# Designing a nanobody against a late promoter transcription accessory protein

The target is the late promoter transcription accessory protein from Caudoviricetes.

Target sequence: MTLMTEFSKSKTVVSIEIENQKLQDDCSYLEAMIEWADKNNIDVEDIPLLISDVLIAKLKAEQIELNAVKSEKATSTGSLNQWL

Starting nanobody, numbered sequentially along the chain: QVQLQESGGGLVAAGGSLRLSCAASGNTSKIKAMGWYRQAPGKERELVASIGKYGGTNYADSVKGRFTISRDNAKNTVYLAMASLKPEDTAVYYCAASLRYIWLLTGGSESEVDYWGQGTQVTVSS

Co-folded model of the target and the binder:
Amino acid sequence: MTLMTEFSKSKTVVSIEIENQKLQDDCSYLEAMIEWADKNNIDVEDIPLLISDVLIAKLKAEQIELNAVKSEKATSTGSLNQWL
Amino acid sequence: QVQLQESGGGLVAAGGSLRLSCAASGNTSKIKAMGWYRQAPGKERELVASIGKYGGTNYADSVKGRFTISRDNAKNTVYLAMASLKPEDTAVYYCAASLRYIWLLTGGSESEVDYWGQGTQVTVSS
Repeated sequence: MTLMTEFSKSKTVVSIEIENQKLQDDCSYLEAMIEWADKNNIDVEDIPLLISDVLIAKLKAEQIELNAVKSEKATSTGSLNQWL
Repeated sequence: QVQLQESGGGLVAAGGSLRLSCAASGNTSKIKAMGWYRQAPGKERELVASIGKYGGTNYADSVKGRFTISRDNAKNTVYLAMASLKPEDTAVYYCAASLRYIWLLTGGSESEVDYWGQGTQVTVSS
């Protein structure tokens, strides 16, 4: 019986694969991450444990930028976050 | 453009089974995910199940263990196998497709759906 209980790719390999998915589809980091998760049968919620700190920082920066755009178009209800 | 055509709805007794099909035609190469919504009378439409391009599945808690979503990429068709049907499963079932994976992260926000089918009625009698 093969031991199939843990994901074994390094954080560097996973992060490169997500970067490549982003380039291939010309999409956001979030979109690439979710597609990578589908391709690899990984829960999206587990991805922060599997990727480099550099990629985490890029994803956080992207989310801040997206939230700023939403803030510009919203009525300042609770759907917005002012991160700093 | 993409057209979605549902089939397989109908009347079934409680405890019974049905299989819905959703055939996609047109420019389908950009579809990233497909799924099924349902709308019971007087209720808001809710996501029941979704499947990504590579086969990742998600289900609403109310149908886990009873419903199975699957896809046949050669036919561009998604199926919903419904077993152990209950009267509360009575609804119009809609096929949906999205060009973006973010749809799955939003818990199936309708604003991220790009294409809808016309719906098929499922009625479960007690």

All structures and binding effects here are computed estimates that experiments have yet to confirm.

## The CDR loops at the acidic helix

Problem: The starting design is the first parent. Its G55 in CDR2 grazes target D38, and R100 in CDR3 grazes target E31. Y101 lies against target I34, E35 and D38, hydrogen-bonding to D38 and, through a backbone bond, to E31. What does G55R/R100N/Y101F do?

Solution: Computed binding goes down sharply, with no reliable pose, and the parent stays. Phenylalanine lacks tyrosine's hydroxyl, so a lost bond to D38 is one possible cause.

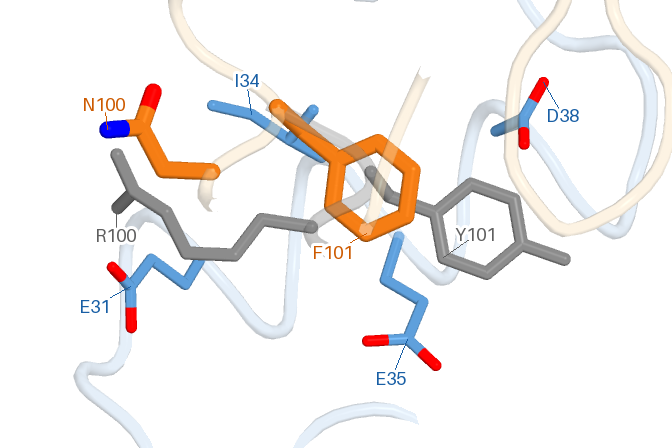
Y101F and R100N near target E31, I34, E35 and D38, with old side chains gray, new ones orange and target residues blue. Each close-up shows one of several predicted models, with close polar atoms joined by dashes; the description keeps to bonds found in a majority of the models.

Problem: Binder K32 in CDR1 forms salt bridges with target D25 and E35. Binder I102 rests on target L30 and has a backbone hydrogen bond to E31. How does K32R/I102L fare?

Solution: The variant is predicted to bind far more weakly and is set aside. Both edits are conservative, and the contacts do not explain its uncertain placement.

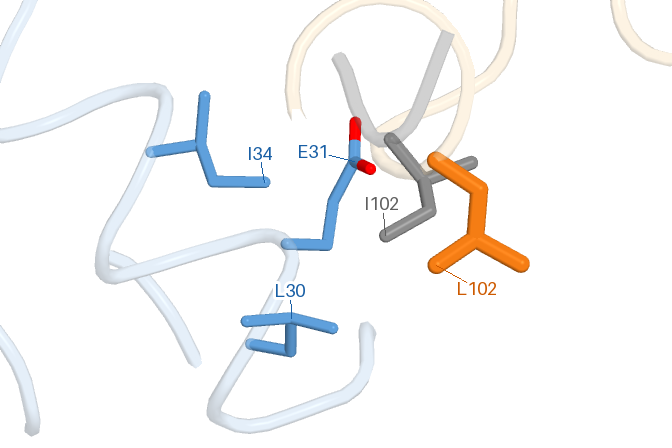
I102L overlaid on the parent's pose, beside target L30, E31 and I34.

Problem: In CDR2, Y54 lies along target E35, D38 and K39, and both Y54 and G56 have backbone hydrogen bonds to D38. Y101 also bonds to D38. What follows from Y54W/G56F/Y101R?

Solution: These edits are predicted to impair binding greatly, and the parent is kept. No convincing complex emerges, perhaps because larger rings crowd D38 while arginine replaces the flat ring at 101.

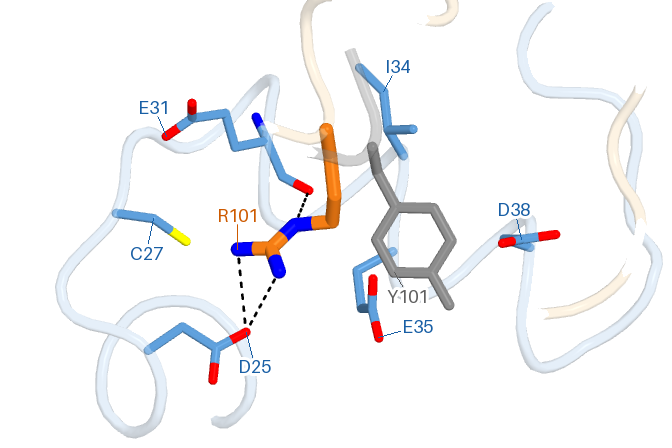
Y101R with target D25, C27, E31, I34, E35 and D38.

## Around target I34 and D38

Problem: Binder G52 in CDR2 only brushes target D38, while L105 in CDR3 sits against target L30 and I34. What is the effect of G52A/L105Y?

Solution: The pair is predicted to improve binding, and this variant becomes the parent. A52 now rests against D38, and Y105 keeps L30 and I34 while reaching target V44. A methyl group may fill a small gap, and the larger ring may cover more hydrophobic surface, but their contributions cannot be separated.

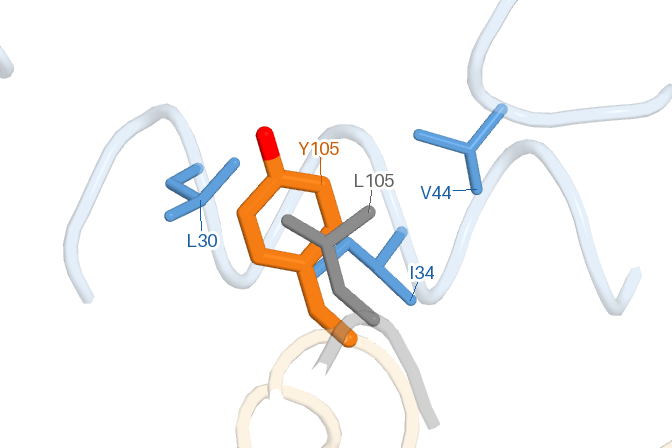
L105Y beside target L30, I34 and V44.

Problem: Binder A52 touches target D38, Y54 touches D38 and K39, and Y101 spans E31, I34, E35 and D38. How does A52T/Y54F/Y101I compare?

Solution: It is far inferior by the score, has no dependable pose, and is dropped. Threonine may be too bulky at 52, and isoleucine can supply neither the ring nor the hydroxyl of Y101.

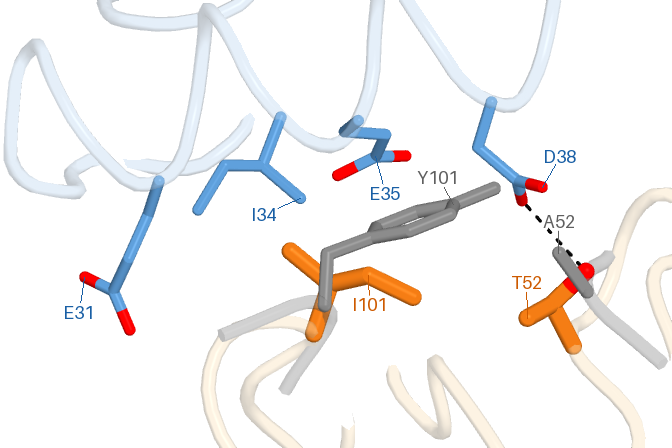
Y101I and A52T near target E31, I34, E35 and D38.

Problem: Binder K53 and Y54 have backbone hydrogen bonds to target D38, which Y101 also contacts. What happens with K53Y/Y54K/Y101R?

Solution: Computed binding falls steeply, so the parent remains. The variant cannot be placed with confidence. Added positive charge might seem suited to an acidic helix, but it probably cannot replace the packing of the two original rings.

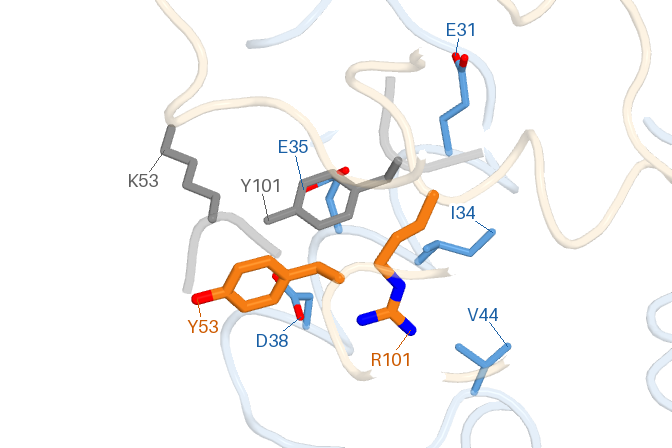
Y101R and K53Y with target E31, I34, E35, D38 and V44.

Problem: Binder A52 lies against target D38, and L99 and R100 in CDR3 lightly touch E31. Where does A52I/L99I/R100P lead?

Solution: Much weaker binding is predicted, without a settled pose, and the edits are discarded. Isoleucine may overfill the space at 52, or proline may bend the backbone leading into Y101.

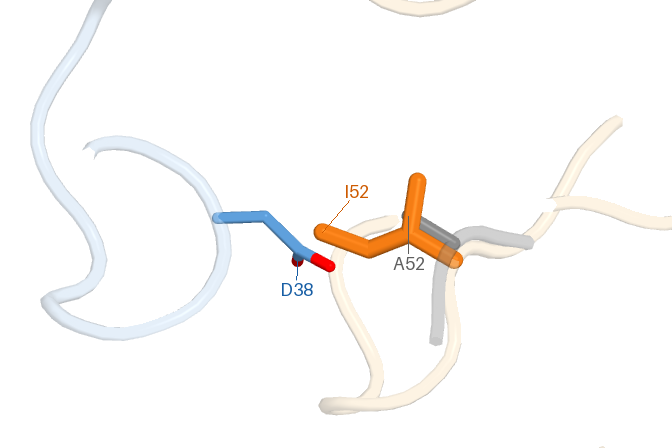
A52I overlaid on the parent's pose, next to target D38.

## Binder Y101 and its neighbors

Problem: Binder K53 has a backbone bond to target D38, and Y101 lies among E31, I34, E35 and D38. What does K53T/Y101E change?

Solution: Computed binding goes far down, leaving the parent in place. There is no trustworthy pose, but repulsion is plausible: the variant removes a positive charge and puts a negative one among acidic residues.

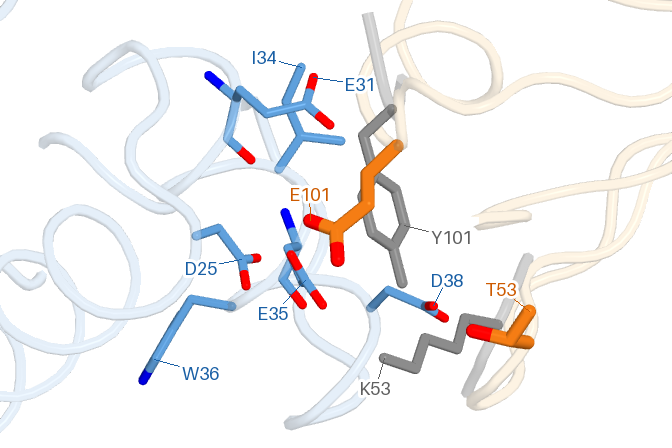
Y101E and K53T overlaid on the parent's pose, with target D25, E31, I34, E35, W36 and D38.

Problem: Binder Y54 contacts target D38 and K39, L99 skims E31, and Y101 covers the helix from E31 to D38. How does Y54Q/L99R/Y101R perform?

Solution: The variant is predicted to bind much more weakly and is not kept. Its position on the target is unresolved. Flexible polar chains may cover the helix less well than the tyrosines do.

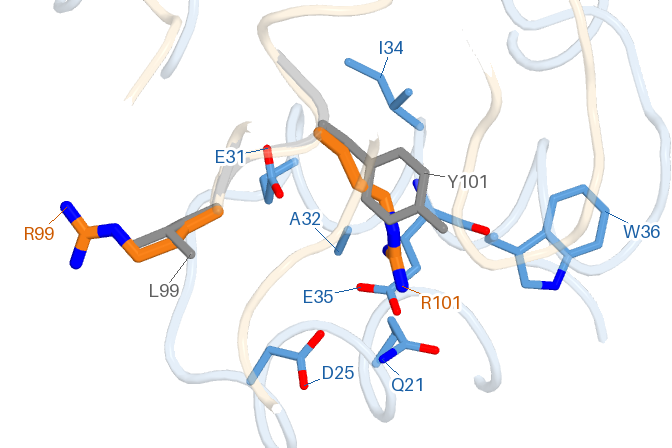
Y101R and L99R overlaid on the parent's pose, with target Q21, D25, E31, A32, I34, E35 and W36.

Problem: Binder A52, G56 and Y101 all meet target D38, the latter two through hydrogen bonds. What comes of A52K/G56S/Y101A?

Solution: By the score it is greatly inferior, and the parent stands. No clear binding mode appears. Alanine removes most of the side chain at 101, while lysine may not fit at 52.

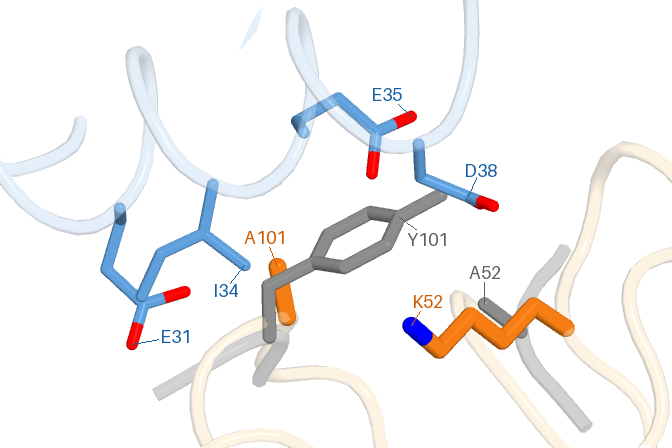
Y101A and A52K near target E31, I34, E35 and D38.

Problem: Binder Y101 and I102 both have backbone bonds to target E31, with their side chains against I34 and L30, respectively. What is the result of Y101K/I102V?

Solution: The pair is predicted to impair binding severely and is rejected. The pose is uncertain, but losing the ring and shortening its neighbor could leave the target's hydrophobic residues poorly covered.

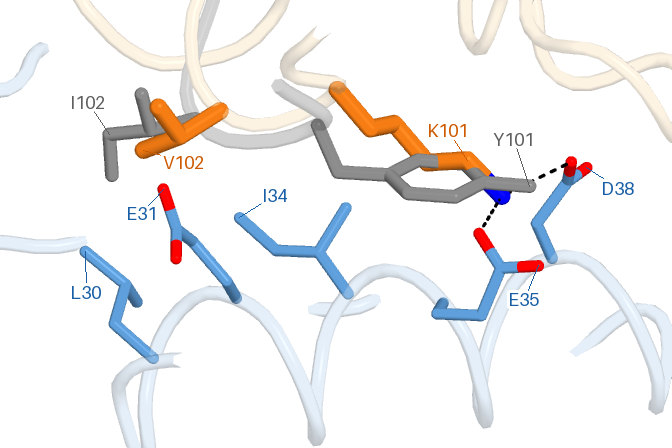
Y101K and I102V with target L30, E31, I34, E35 and D38.

Problem: Binder L99 has only marginal contact with target E31, whereas Y101 both packs against the helix and hydrogen-bonds to it. How does L99Q/Y101R do?

Solution: Computed binding drops a long way, no reliable complex forms, and the parent is unchanged. Y101R is the likelier cause, though L99 could help shape the loop.

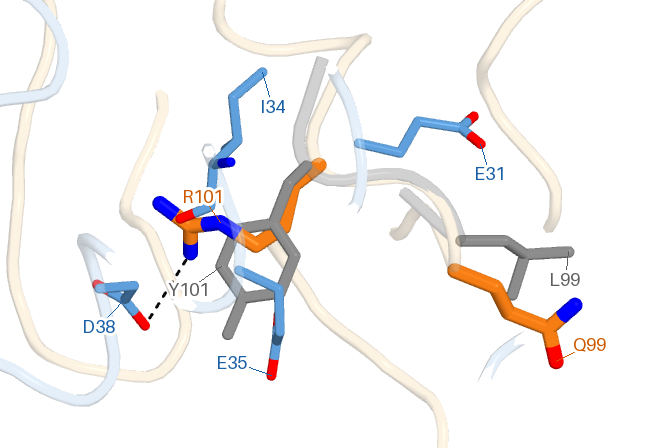
Y101R and L99Q near target E31, I34, E35 and D38.

Problem: Binder Y54 and Y101 each rest against target D38 and hydrogen-bond to it. What does Y54P/Y101K bring?

Solution: Far weaker binding is predicted, again without a convincing pose, so neither edit is kept. Both rings are gone, and proline also lacks the backbone NH that could donate a bond to D38.

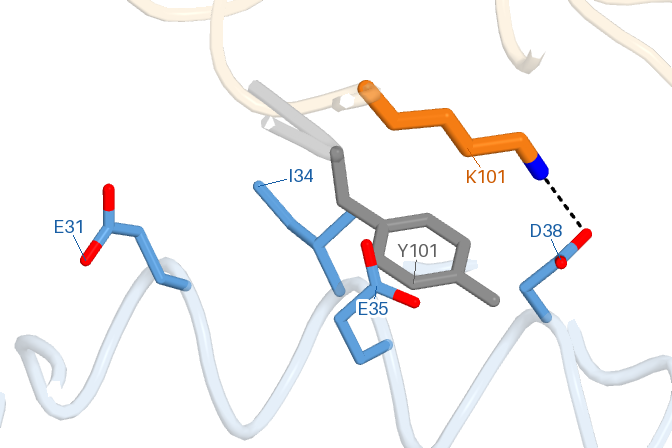
Y101K beside target E31, I34, E35 and D38.

## CDR1 and the flanks of CDR3

Problem: Binder K30 in CDR1 has no lasting target contact, and K32 pairs with target D25 and E35. I102 touches target L30 and has a backbone bond to E31. What does K30R/K32R/I102L do?

Solution: This variant is predicted to bind more tightly and becomes the parent. R30 still has no stable contact, R32 keeps the salt bridges, and L102 keeps the E31 bond but loses the packing against L30. Elsewhere, R100 settles against E31 and A52 loosens from D38.

The contacts do not clearly explain the gain. K32R/I102L fared badly in the starting design, so its effect apparently depends on K30R, the inherited G52A/L105Y, or both.

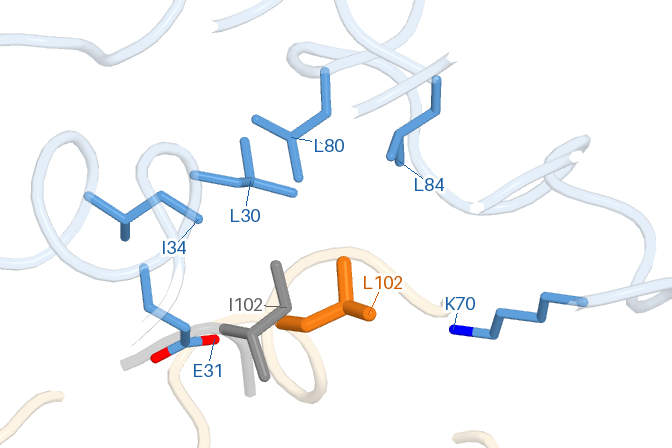
I102L with target L30, E31, I34, K70, L80 and L84.

Problem: Binder R100 lies against target E31, close to the likewise positive K70. L102 has a backbone bond to E31, and S111 in CDR3 makes no steady contact. How does R100K/L102N/S111M fare?

Solution: Computed binding goes down markedly, and the parent is retained. With no dependable pose the cause is unclear, though polar asparagine may be ill suited to the area near target L30.

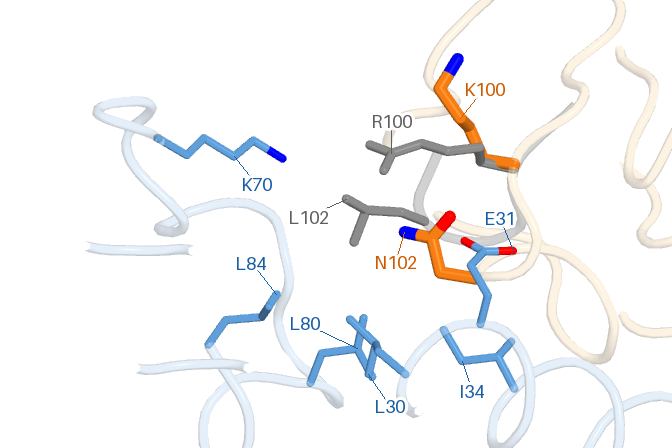
L102N and R100K overlaid on the parent's pose, with target L30, E31, I34, K70, L80 and L84.

Problem: Binder R32 forms salt bridges with target D25 and E35, A52 grazes D38, and Y54 lies along E35, D38 and K39. What follows from R32H/A52H/Y54K?

Solution: The variant is far inferior by the score and is dropped. It has no well-defined pose. Histidine is mostly uncharged, so it probably weakens the salt bridges at 32, and it may also crowd position 52.

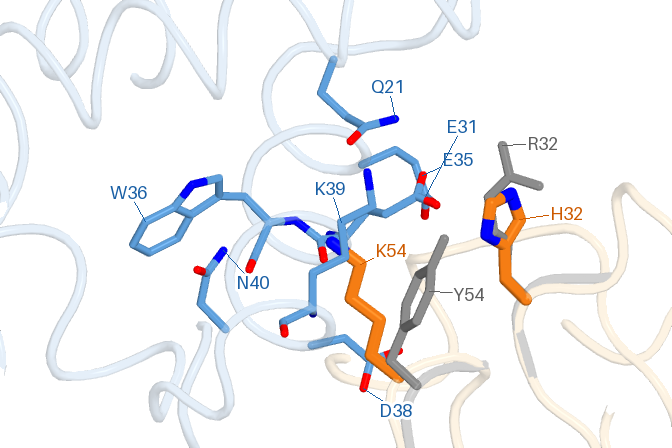
Y54K and R32H overlaid on the parent's pose, with target Q21, E31, E35, W36, D38, K39 and N40.

Problem: Binder R32 pairs with target D25 and E35. In CDR3, G107 brushes S76 in a target loop, and E112 sits near the similarly negative target E72. What is the effect of R32N/G107N/E112Y?

Solution: The edits are predicted to impair binding heavily, and the parent stays. No firm pose is found. Any relief of repulsion at 112 may be outweighed by the lost charge at 32 or reduced flexibility at 107.

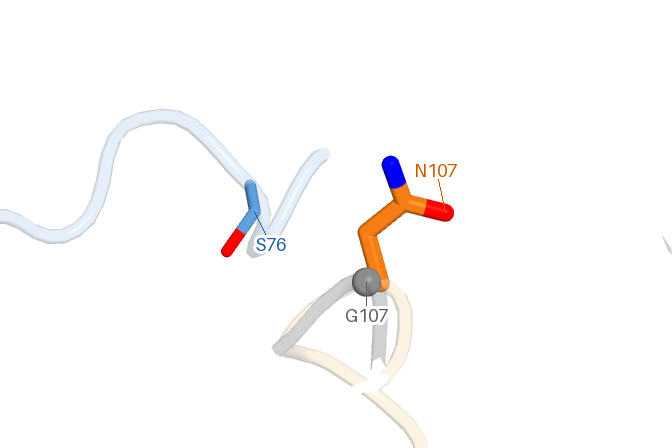
G107N overlaid on the parent's pose, next to target S76.

Problem: Binder Y101 hydrogen-bonds to target D38, and both Y101 and L102 have backbone bonds to E31. How does Y101F/L102Y compare?

Solution: It is predicted to bind far more weakly, cannot be placed reliably, and is set aside. The missing hydroxyl is again a suspect, although a ring at 102 may also be too large.

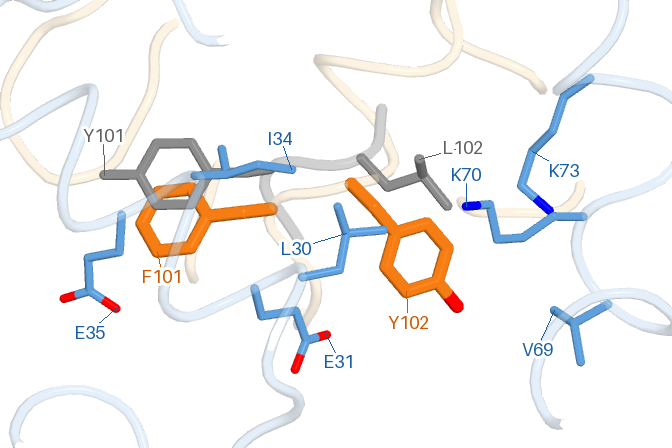
Y101F and L102Y with target L30, E31, I34, E35, V69, K70 and K73.

## What this target wants from a binder

The best design carries K30R/K32R/G52A/I102L/L105Y. It is predicted to bind far more tightly than the start, with moderate confidence in the modelled interface.

Its sequence is: QVQLQESGGGLVAAGGSLRLSCAASGNTSRIRAMGWYRQAPGKERELVASIAKYGGTNYADSVKGRFTISRDNAKNTVYLAMASLKPEDTAVYYCAASLRYLWLYTGGSESEVDYWGQGTQVTVSS

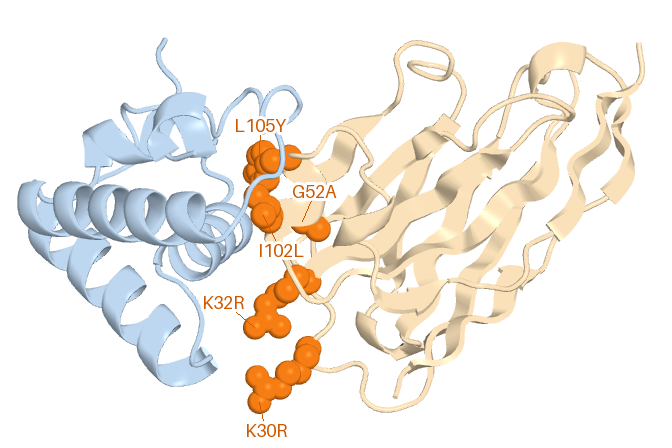
The whole final complex, with the target pale blue, the binder pale orange and side chains that differ from the start as orange spheres.

The predictions favor a binder that meets the acidic helix with positive charges and tyrosines. Binder R32 forms salt bridges with target D25 and E35, and K53 pairs with E35. Y54 and Y101 lie against the helix and hydrogen-bond to D38. Every variant replacing either tyrosine fares much worse, although none tests such an edit alone.

On the hydrophobic side, the predictions favor tyrosine at binder 105. In the best design it covers target I34, V44, T77 and L80 and shares a backbone hydrogen bond with T77. They also favor a small residue at 52 and leucine or isoleucine at 102, depending on the rest of the sequence.

The predictions argue against bulk at 52, loss of positive charge at 32, and trading the tyrosines for charged chains. Binder R100 and E112 remain near the like charges of target K70 and E72, but no variant shows a benefit from changing them.